# Shaping a minibinder against a HEPN domain-containing protein

The target is a HEPN domain-containing protein from Parabacteroides, or possibly one domain of it: MIDDELRFNIVNYRLFSARNSLGEVLSLSRDQYFNAAISRMYYACFHAASALLINAGIEARTHTGVRQMLGKDFVQTGILSRDMSKFYTNLYSKRQSSDYDDFFDYTSEDIDELYPQAVAFIDAIEKIIKG

The starting binder is a 93-residue helical minibinder: DEVEKLYEEIAKELVDEIKREFYDILRMKGIKKGPENKFKIFSAMLETEKIIKKLIKEKFKEKSGKIITDDEALEIYMRIERVLIKVAQKIMQ

Here is the predicted structure of the unmutated complex.
Amino acid sequence: MIDDELRFNIVNYRLFSARNSLGEVLSLSRDQYFNAAISRMYYACFHAASALLINAGIEARTHTGVRQMLGKDFVQTGILSRDMSKFYTNLYSKRQSSDYDDFFDYTSEDIDELYPQAVAFIDAIEKIIKG
Amino acid sequence: DEVEKLYEEIAKELVDEIKREFYDILRMKGIKKGPENKFKIFSAMLETEKIIKKLIKEKFKEKSGKIITDDEALEIYMRIERVLIKVAQKIMQ
């Protein structure tokens, strides 16, 4: 079991990383690297989700593990909305496509639709952590 | 299985490197100890992470002949992230 100081620093670093990655999404989108922007957006949300889990004492180190535990412990319990769960699952799937499918190109419209949802997702997580 | 063992092997090989890279970045940027430097220390940690993920991809290719995704490199990095955080914790006091 990790002590409170280490947990606090893990949580804060992962949230810092999440916000930094979220800023990179806009830069990548401006430069028209939309698939990379999707990946960076997912990375931002993944780190926020992983911060939420470790803050609650839940260890998950894989992409699948984070998604499953987020659903089980935060979405099914009503702490996170089902809309945010749907957003994260959608983003997870889109990230899979950007990594494996050379013909699947995202657009600026995809970023414009998803980015505000990523911001809301991360904001909700910070609110839960900070109370 | 064989993939899990390779992830663990690469992570273990990079434990000293993640610390070395972090200290090198702190030195190059003149980042001093103390809680007032938390933002700069976190920024150095992000730079360290980027370098380590690139090394992970290189080592995975060297050992297996296969190219891994950014997601897979991140999962390997996450195994040693606590090493970086513990060092940074001492720097932040």
């Amino acid at each position: 079991m990790i002590d409170d100081e280490l947990r606090f620093n893990i949580v804060n670093y992962r949230l810092f990383s999440a916000r930094n990655s979220l800023g990179e999404v806009l830069s990548l989108s401006r430069d028209q690297y939309f698939n990379a922007a999707i990946s960076r957006m997912y990375y931002a949300c993944f780190h926020a989700a992983s911060a939420l889990l470790i803050n609650a004492g839940i260890e998950a180190r894989t992409h699948t593990g984070v998604r499953q535990m987020l659903g089980k412990d935060f979405v099914q319990t009503g702490i996170l909305s089902r809309d945010m769960s749907k957003f994260y699952t959608n983003l997870y799937s889109k990230r899979q496509s950007s990594d494996y499918d050379d013909f699947f190109d995202y657009t600026s419209e995809d970023i414009d639709e998803l980015y505000p949802q990523a911001v809301a997702f991360i904001d909700a997580i910070e609110k839960i952590i900070k109370g | 299985d064989e993939v899990e063992k390779l992830y663990e092997e690469i992570a273990k090989e990079l434990v000293d490197e993640i610390k070395r890279e972090f200290y090198d970045i702190l030195r190059m940027k003149g980042i001093k100890k103390g809680p007032e430097n938390k933002f700069k220390i976190f920024s150095a940690m992000l730079e360290t992470e980027k370098i380590i993920k690139k090394l992970i991809k290189e080592k995975f290719k060297e050992k297996s002949g296969k190219i891994i995704t950014d997601d897979e490199a991140l999962e390997i990095y996450m195994r040693i992230e606590r090493v970086l955080i513990k060092v940074a914790q001492k720097i932040m006091q």

The site is mostly helical. On the target, Ile2, Leu6 and Ile10 form an aliphatic patch near Tyr13, Arg14 and Phe16, followed by polar Ser17, Asn20, Ser21 and Glu24. Another stretch presents aromatic Tyr42, Tyr43, Phe46 and His63, with Arg95 and Asp99 nearby. The binder approaches with its second and third helices.

All structures and outcomes here come from a structure prediction model, so real binding may differ. Every mutation is in the binder, and each mutant is built on and compared with the running best, initially the starting design.

## Methionine 92 to phenylalanine

Predicted binding is essentially unchanged, so methionine stays. Met92, late in helix 3, only grazes target Asn9. The ring packs against that residue, but binder Gln89 loses its hydrogen bond to it, perhaps cancelling any gain.

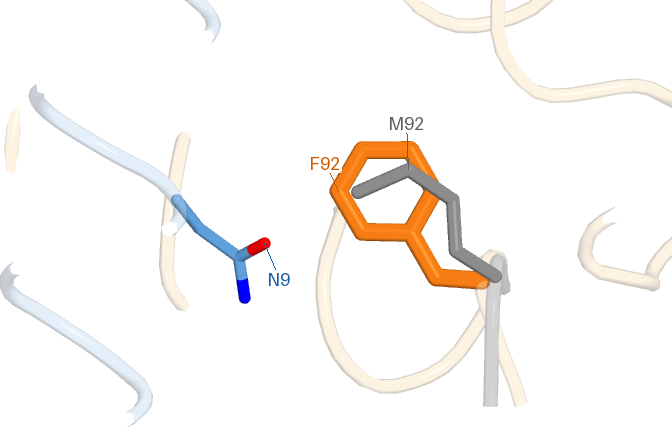
Methionine 92 to phenylalanine beside target Asn9, with the old side chain gray, the new one orange and target residues blue. Each close-up shows one of several predicted models, with close polar atoms joined by dashes; the text goes by what most predictions agree on, which may be fewer bonds.

## Leucine 46 to tyrosine

This mutation is predicted to boost binding and gives a new running best. Leucine, in helix 2, packs against target Tyr13, Phe16, Ser17 and Asn20. Tyrosine gives up the aromatic packing but reaches farther, hydrogen bonding to target Ser21 and Glu24. A ring tipped with a hydroxyl probably suits this polar surface better than plain hydrocarbon.

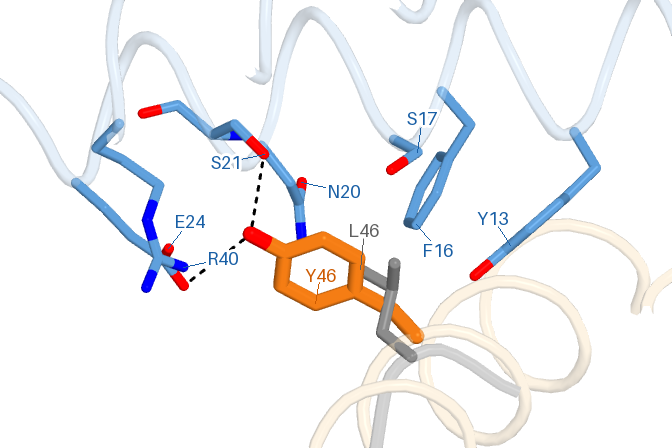
Leucine 46 to tyrosine among target Tyr13, Ser17, Asn20, Ser21 and Glu24.

## Methionine 45 to arginine, aspartate 71 to valine, isoleucine 85 to valine

The mutant comes out far behind in the prediction, with no reliable placement on the target. In the running best, Met45 and Ile85 both pack against target Tyr13, while Asp71 forms a salt bridge with target Arg95. With three sites altered together, no single cause emerges.

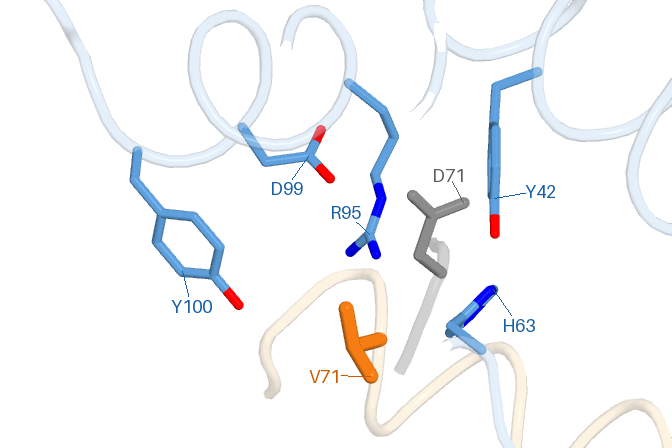
Aspartate 71 to valine, laid onto the earlier pose near target His63, Arg95 and Asp99.

## Lysine 50 to glutamate, aspartate 71 to methionine, leucine 74 to histidine

Predicted binding is weaker, and the mutant is dropped. Position 50 switches its salt bridge from target Glu24 to Arg40. Met71 packs among the target's aromatics, and His74 adds a hydrogen bond to target His63. These contacts look reasonable, so the explanation may lie in losses elsewhere, including those of binder Ile85 and Gln89 with target Asn9.

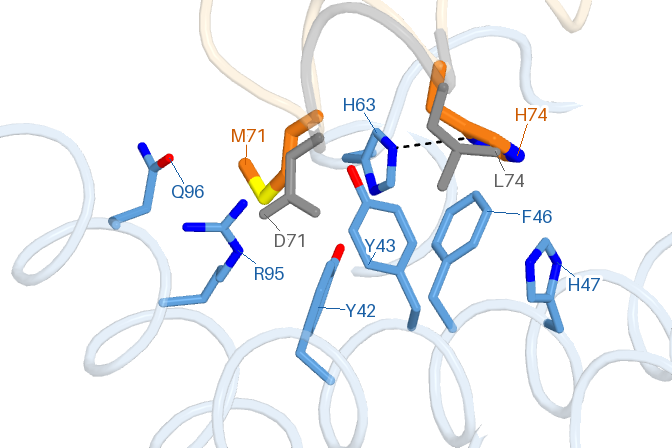
Aspartate 71 to methionine and leucine 74 to histidine near target Tyr42, Tyr43, Phe46 and His63.

## Aspartate 71 to methionine

Alone, this mutation leaves the prediction level and is not kept. Early in helix 3, aspartate pairs with target Arg95 but also sits near the like charge of target Asp99. Methionine removes both attraction and repulsion and adds packing on target Tyr42, apparently an even trade. The previous decline therefore probably involves position 50 or 74.

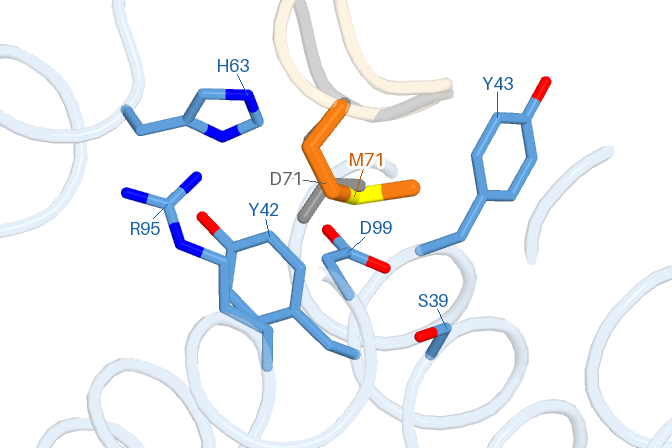
Aspartate 71 to methionine beside target Tyr42, His63, Arg95 and Asp99.

## Phenylalanine 42 to isoleucine, lysine 53 to serine, methionine 78 to aspartate

The modelled interface deteriorates sharply, leaving no trustworthy pose. Before the change, Phe42 covers target Asn12, Tyr13 and Phe16, Lys53 hydrogen bonds to target Tyr43, and Met78 lightly brushes target Phe46 and its neighbors. Losing the ring or burying a carboxylate could each be costly, but neither is isolated.

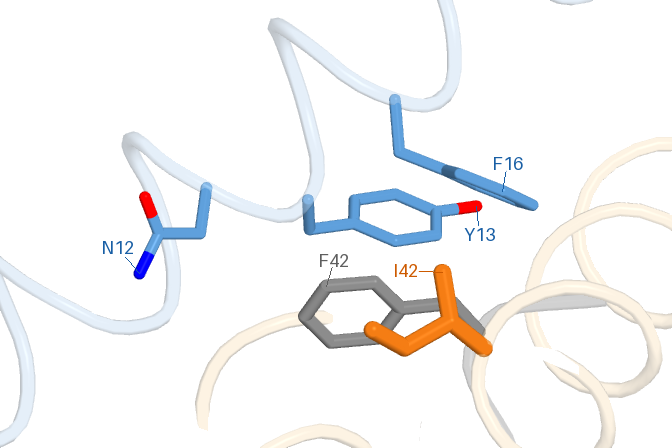
Phenylalanine 42 to isoleucine beside target Asn12, Tyr13 and Phe16.

## Tyrosine 46 to alanine

Predicted binding is much weaker, so tyrosine stays. Alanine retains the backbone hydrogen bond to target Tyr13 but loses the packing and hydrogen bonds from target Ser17 through Glu24. This single mutation suggests that the side chain at 46 is a major anchor.

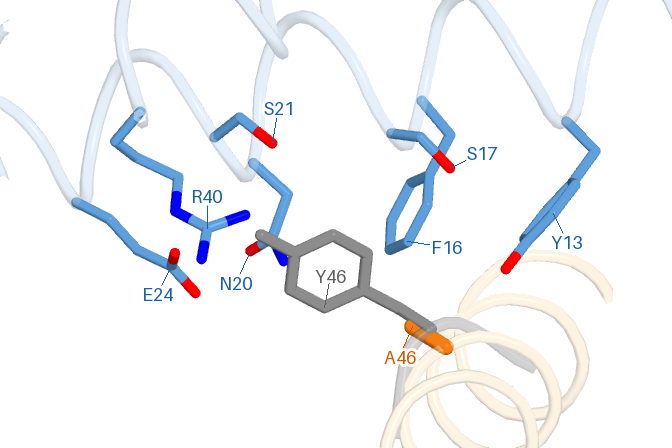
Tyrosine 46 to alanine near target Tyr13, Ser17, Asn20, Ser21 and Glu24.

## Glutamine 93 to tyrosine

This mutant comes out behind in the prediction. At the binder's C-terminus, either side chain merely skims target Glu5, so local contacts do not explain the result. Farther away, new salt bridges appear while binder Asp71 loses hold of target His63, hinting at a shifted pose.

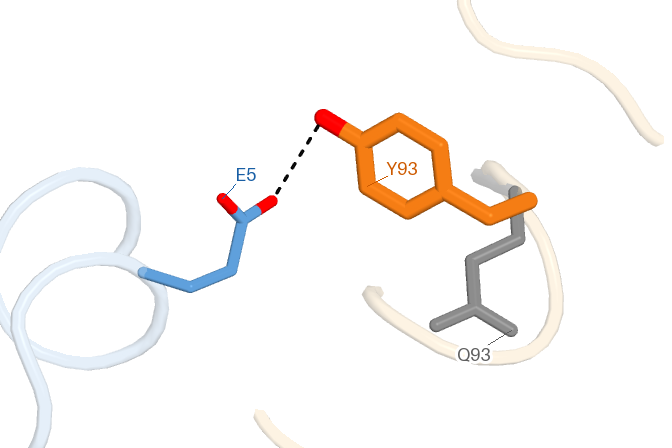
Glutamine 93 to tyrosine beside target Glu5.

## Aspartate 71 to methionine, isoleucine 85 to valine

The modelled interface improves, and both mutations enter the running best. Met71 packs against target Tyr42, His63, Tyr92 and Arg95. Val85 keeps target Leu6, Asn9 and Ile10 but releases Tyr13. Since methionine alone makes no difference, valine seems to contribute, by itself or in partnership. Its smaller size may let helix 3 settle differently.

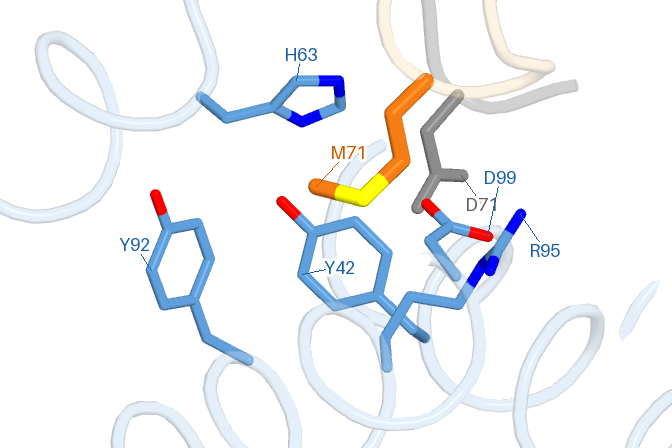
Aspartate 71 to methionine among target Tyr42, His63, Tyr92 and Arg95.

## Glutamine 93 to arginine

Predicted binding hardly moves, and glutamine stays. Arginine turns a glancing contact with target Glu5 into a salt bridge, while binder Glu49 and Lys53 lose hydrogen bonds to target Tyr43. An ion pair at a chain end probably gains little, because water competes for both charges.

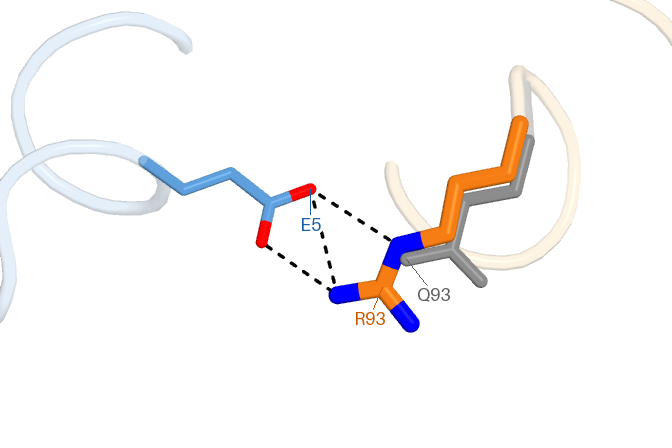
Glutamine 93 to arginine beside target Glu5.

## Aspartate 70 to asparagine, methionine 71 to glutamate, glutamate 72 to serine

Together these are predicted to diminish binding greatly, and the binder's position becomes uncertain. Asp70 and Glu72 have only marginal target contacts, whereas Met71 is well packed, making it the natural suspect. Yet aspartate is tolerated at 71 in earlier designs, so negative charge alone is an incomplete explanation.

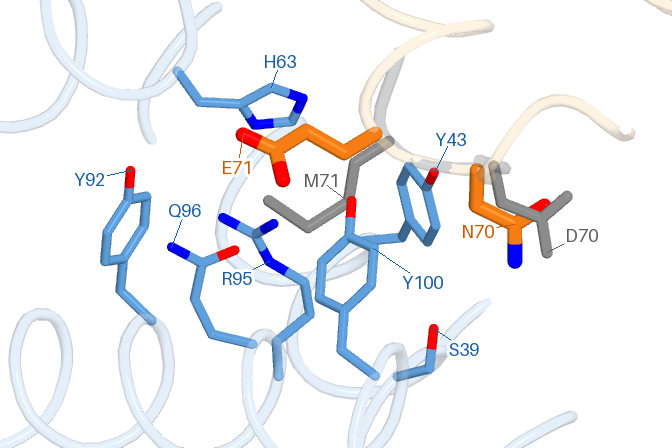
Methionine 71 to glutamate and aspartate 70 to asparagine near target His63, Tyr92 and Arg95.

## Phenylalanine 39 to asparagine, tyrosine 46 to isoleucine, lysine 50 to arginine

The prediction puts this mutant far behind, without a dependable pose. Phe39 normally rests on target Phe16, and both Tyr46 and Lys50 engage target Glu24. Isoleucine lacks tyrosine's reach and hydroxyl, a plausible cause given the alanine result, though the other mutations may contribute.

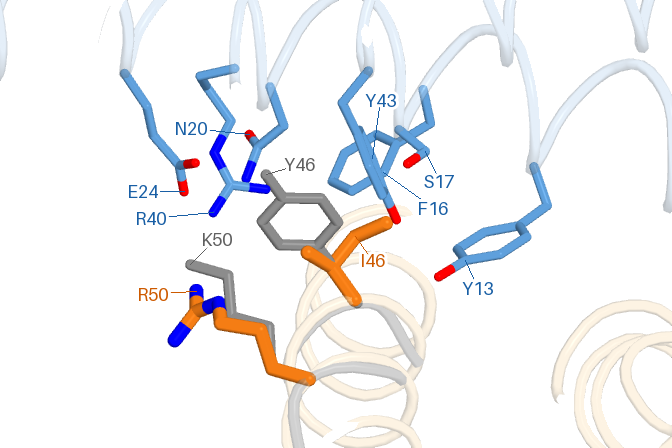
Tyrosine 46 to isoleucine and lysine 50 to arginine, laid onto the earlier pose near target Ser17, Asn20, Glu24 and Arg40.

## Phenylalanine 39 to asparagine

The prediction is about the same, and the running best stands. Asparagine surrenders most of the packing on target Phe16, so this helix 2 ring appears dispensable. That points to positions 46 and 50 in the previous mutant.

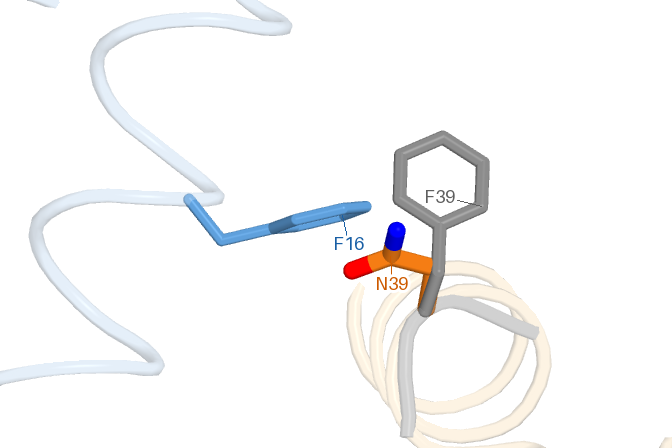
Phenylalanine 39 to asparagine beside target Phe16.

## Phenylalanine 42 to tyrosine, aspartate 70 to glycine, valine 85 to serine

Predicted binding is far weaker, and no convincing complex forms. Tyrosine adds a hydroxyl where Phe42 meets target Tyr13 and Phe16, glycine may loosen the start of helix 3, and serine removes hydrocarbon from target Leu6 and Ile10. Any of these could be responsible.

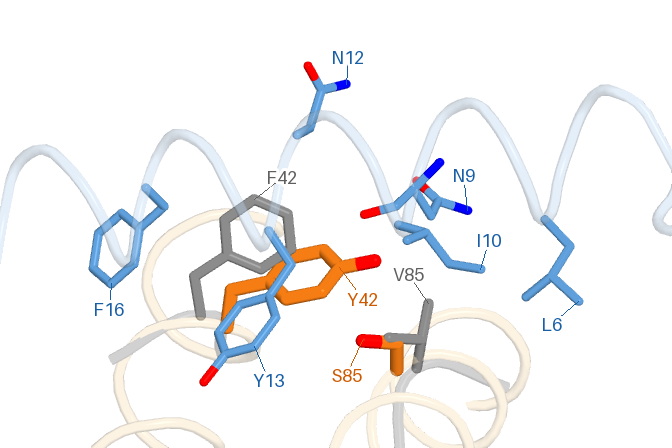
Phenylalanine 42 to tyrosine and valine 85 to serine, laid onto the earlier pose near target Leu6, Ile10, Tyr13 and Phe16.

## Leucine 74 to asparagine, arginine 82 to glutamate

The modelled interface deteriorates severely. In helix 3, Leu74 packs against target Tyr43 and Phe46, whereas polar asparagine makes only faint contact with this aromatic patch. Glu82 keeps target Leu6 but loses arginine's packing on target Ile2 and salt bridge to Glu59. Either loss could matter.

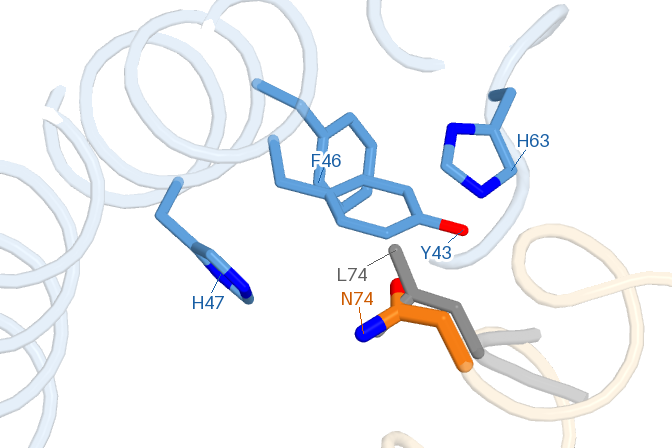
Leucine 74 to asparagine near target Tyr43, Phe46, His47 and His63.

## Tyrosine 77 to methionine, glutamate 81 to leucine, arginine 82 to glutamate

The mutant draws level in the prediction and is not adopted. Position 77 remains peripheral. Leu81 packs on target Tyr13, and Glu82 takes over the salt bridge to target Arg14 from Glu81. Glutamate can thus be tolerated at 82, which casts suspicion on Asn74 in the previous mutant, although here the neighboring mutations may compensate.

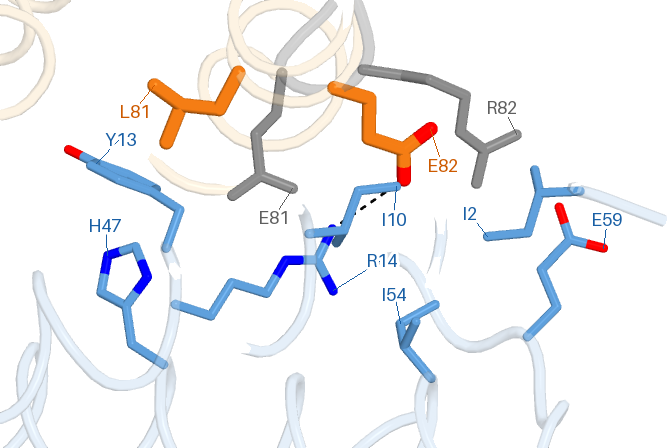
Arginine 82 to glutamate and glutamate 81 to leucine near target Tyr13, Arg14 and Glu59.

## Glutamate 81 to alanine, valine 85 to glutamate

This pair is predicted to diminish binding. Ala81 has no stable target contact, and Glu85 inherits the salt bridge to target Arg14 while losing valine's packing on target Leu6 and Asn9. Binder Arg82 also ends up near the like charge of target Arg14. Relocating the acid here seems to cost useful packing.

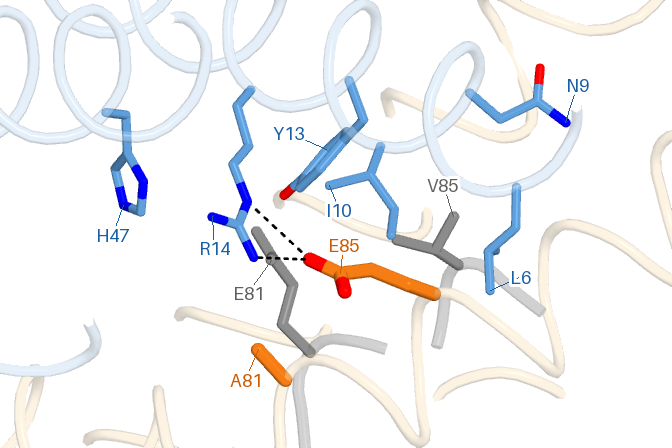
Valine 85 to glutamate and glutamate 81 to alanine near target Leu6, Asn9, Ile10 and Arg14.

## Phenylalanine 39 to asparagine, lysine 53 to methionine, threonine 69 to asparagine

The mutant comes out ahead in the prediction, and all three mutations are carried forward. Met53 replaces a hydrogen bond to target Tyr43 with packing and removes a positive charge near target Arg40, which now hydrogen bonds to binder Tyr46. In the loop, Asn69 trades packing on target Tyr100 for a hydrogen bond to Asp99. Asn39 is neutral alone, so the gain probably involves 53, 69 or both.

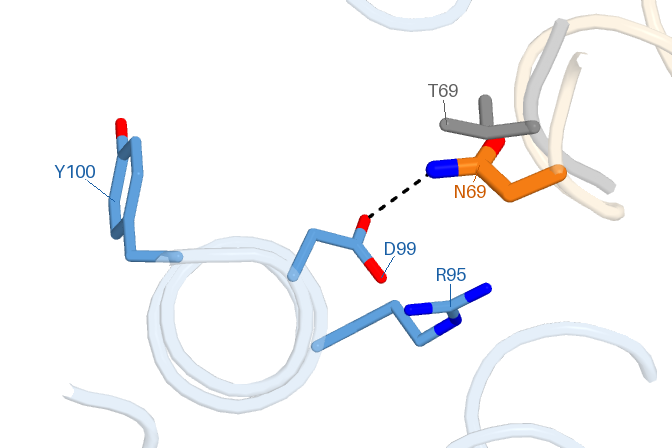
Threonine 69 to asparagine near target Arg95, Asp99 and Tyr100.

## Aspartate 70 to proline, methionine 71 to leucine

Predicted binding is much weaker, and neither mutation is kept. Like aspartate, Pro70 only brushes target Arg95. Branched Leu71 keeps target His63 and Tyr92 but loses Tyr42, Arg95 and Gln96, and binder Glu49 loses hydrogen bonds too. Leucine's shorter reach, proline's backbone constraint or both may displace the binder.

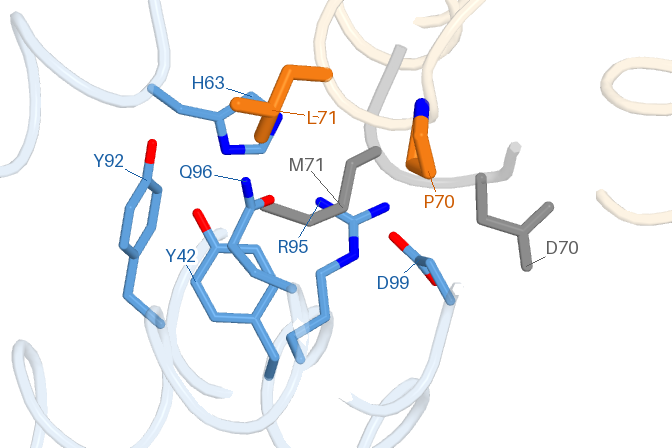
Methionine 71 to leucine and aspartate 70 to proline near target Tyr42, His63, Tyr92, Arg95 and Gln96.

## The resulting design

The overall best carries Asn39, Tyr46, Met53, Asn69, Met71 and Val85. Its interface is confidently modelled, and its predicted binding is far stronger than that of the start.

Its sequence is: DEVEKLYEEIAKELVDEIKREFYDILRMKGIKKGPENKNKIFSAMYETEKIIMKLIKEKFKEKSGKIINDMEALEIYMRIERVLVKVAQKIMQ

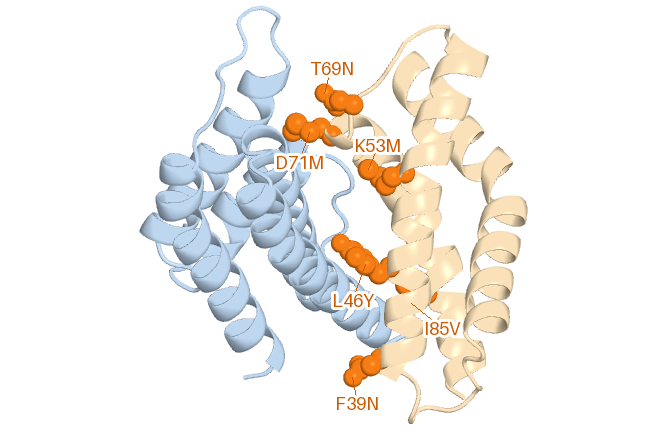
The final complex, with the target pale blue, the binder pale orange and side chains that differ from the start as orange spheres.

## What this target wants

The predictions most clearly favor tyrosine at binder position 46, packing on target Ser17 and Asn20 and hydrogen bonding to Ser21 and Glu24. They also favor methionine at 71, among the target's aromatics, paired with a small hydrophobic valine at 85 against target Leu6 and Ile10. Methionine at 53 and asparagine at 69 are supported as part of a group.

On less direct evidence, the predictions favor keeping Phe42 against target Tyr13 and Phe16, Leu74 against target Tyr43 and Phe46, and an acid at 81 or 82 for target Arg14. The ring at 39, extra bulk at 92 and a salt bridge at 93 offer little.

They disfavor shrinking position 46 and placing tyrosine at 93. Polar residues at 74 or 85, and leucine, valine or glutamate at 71, also appear only in mutants with weaker predicted binding, though always alongside other mutations.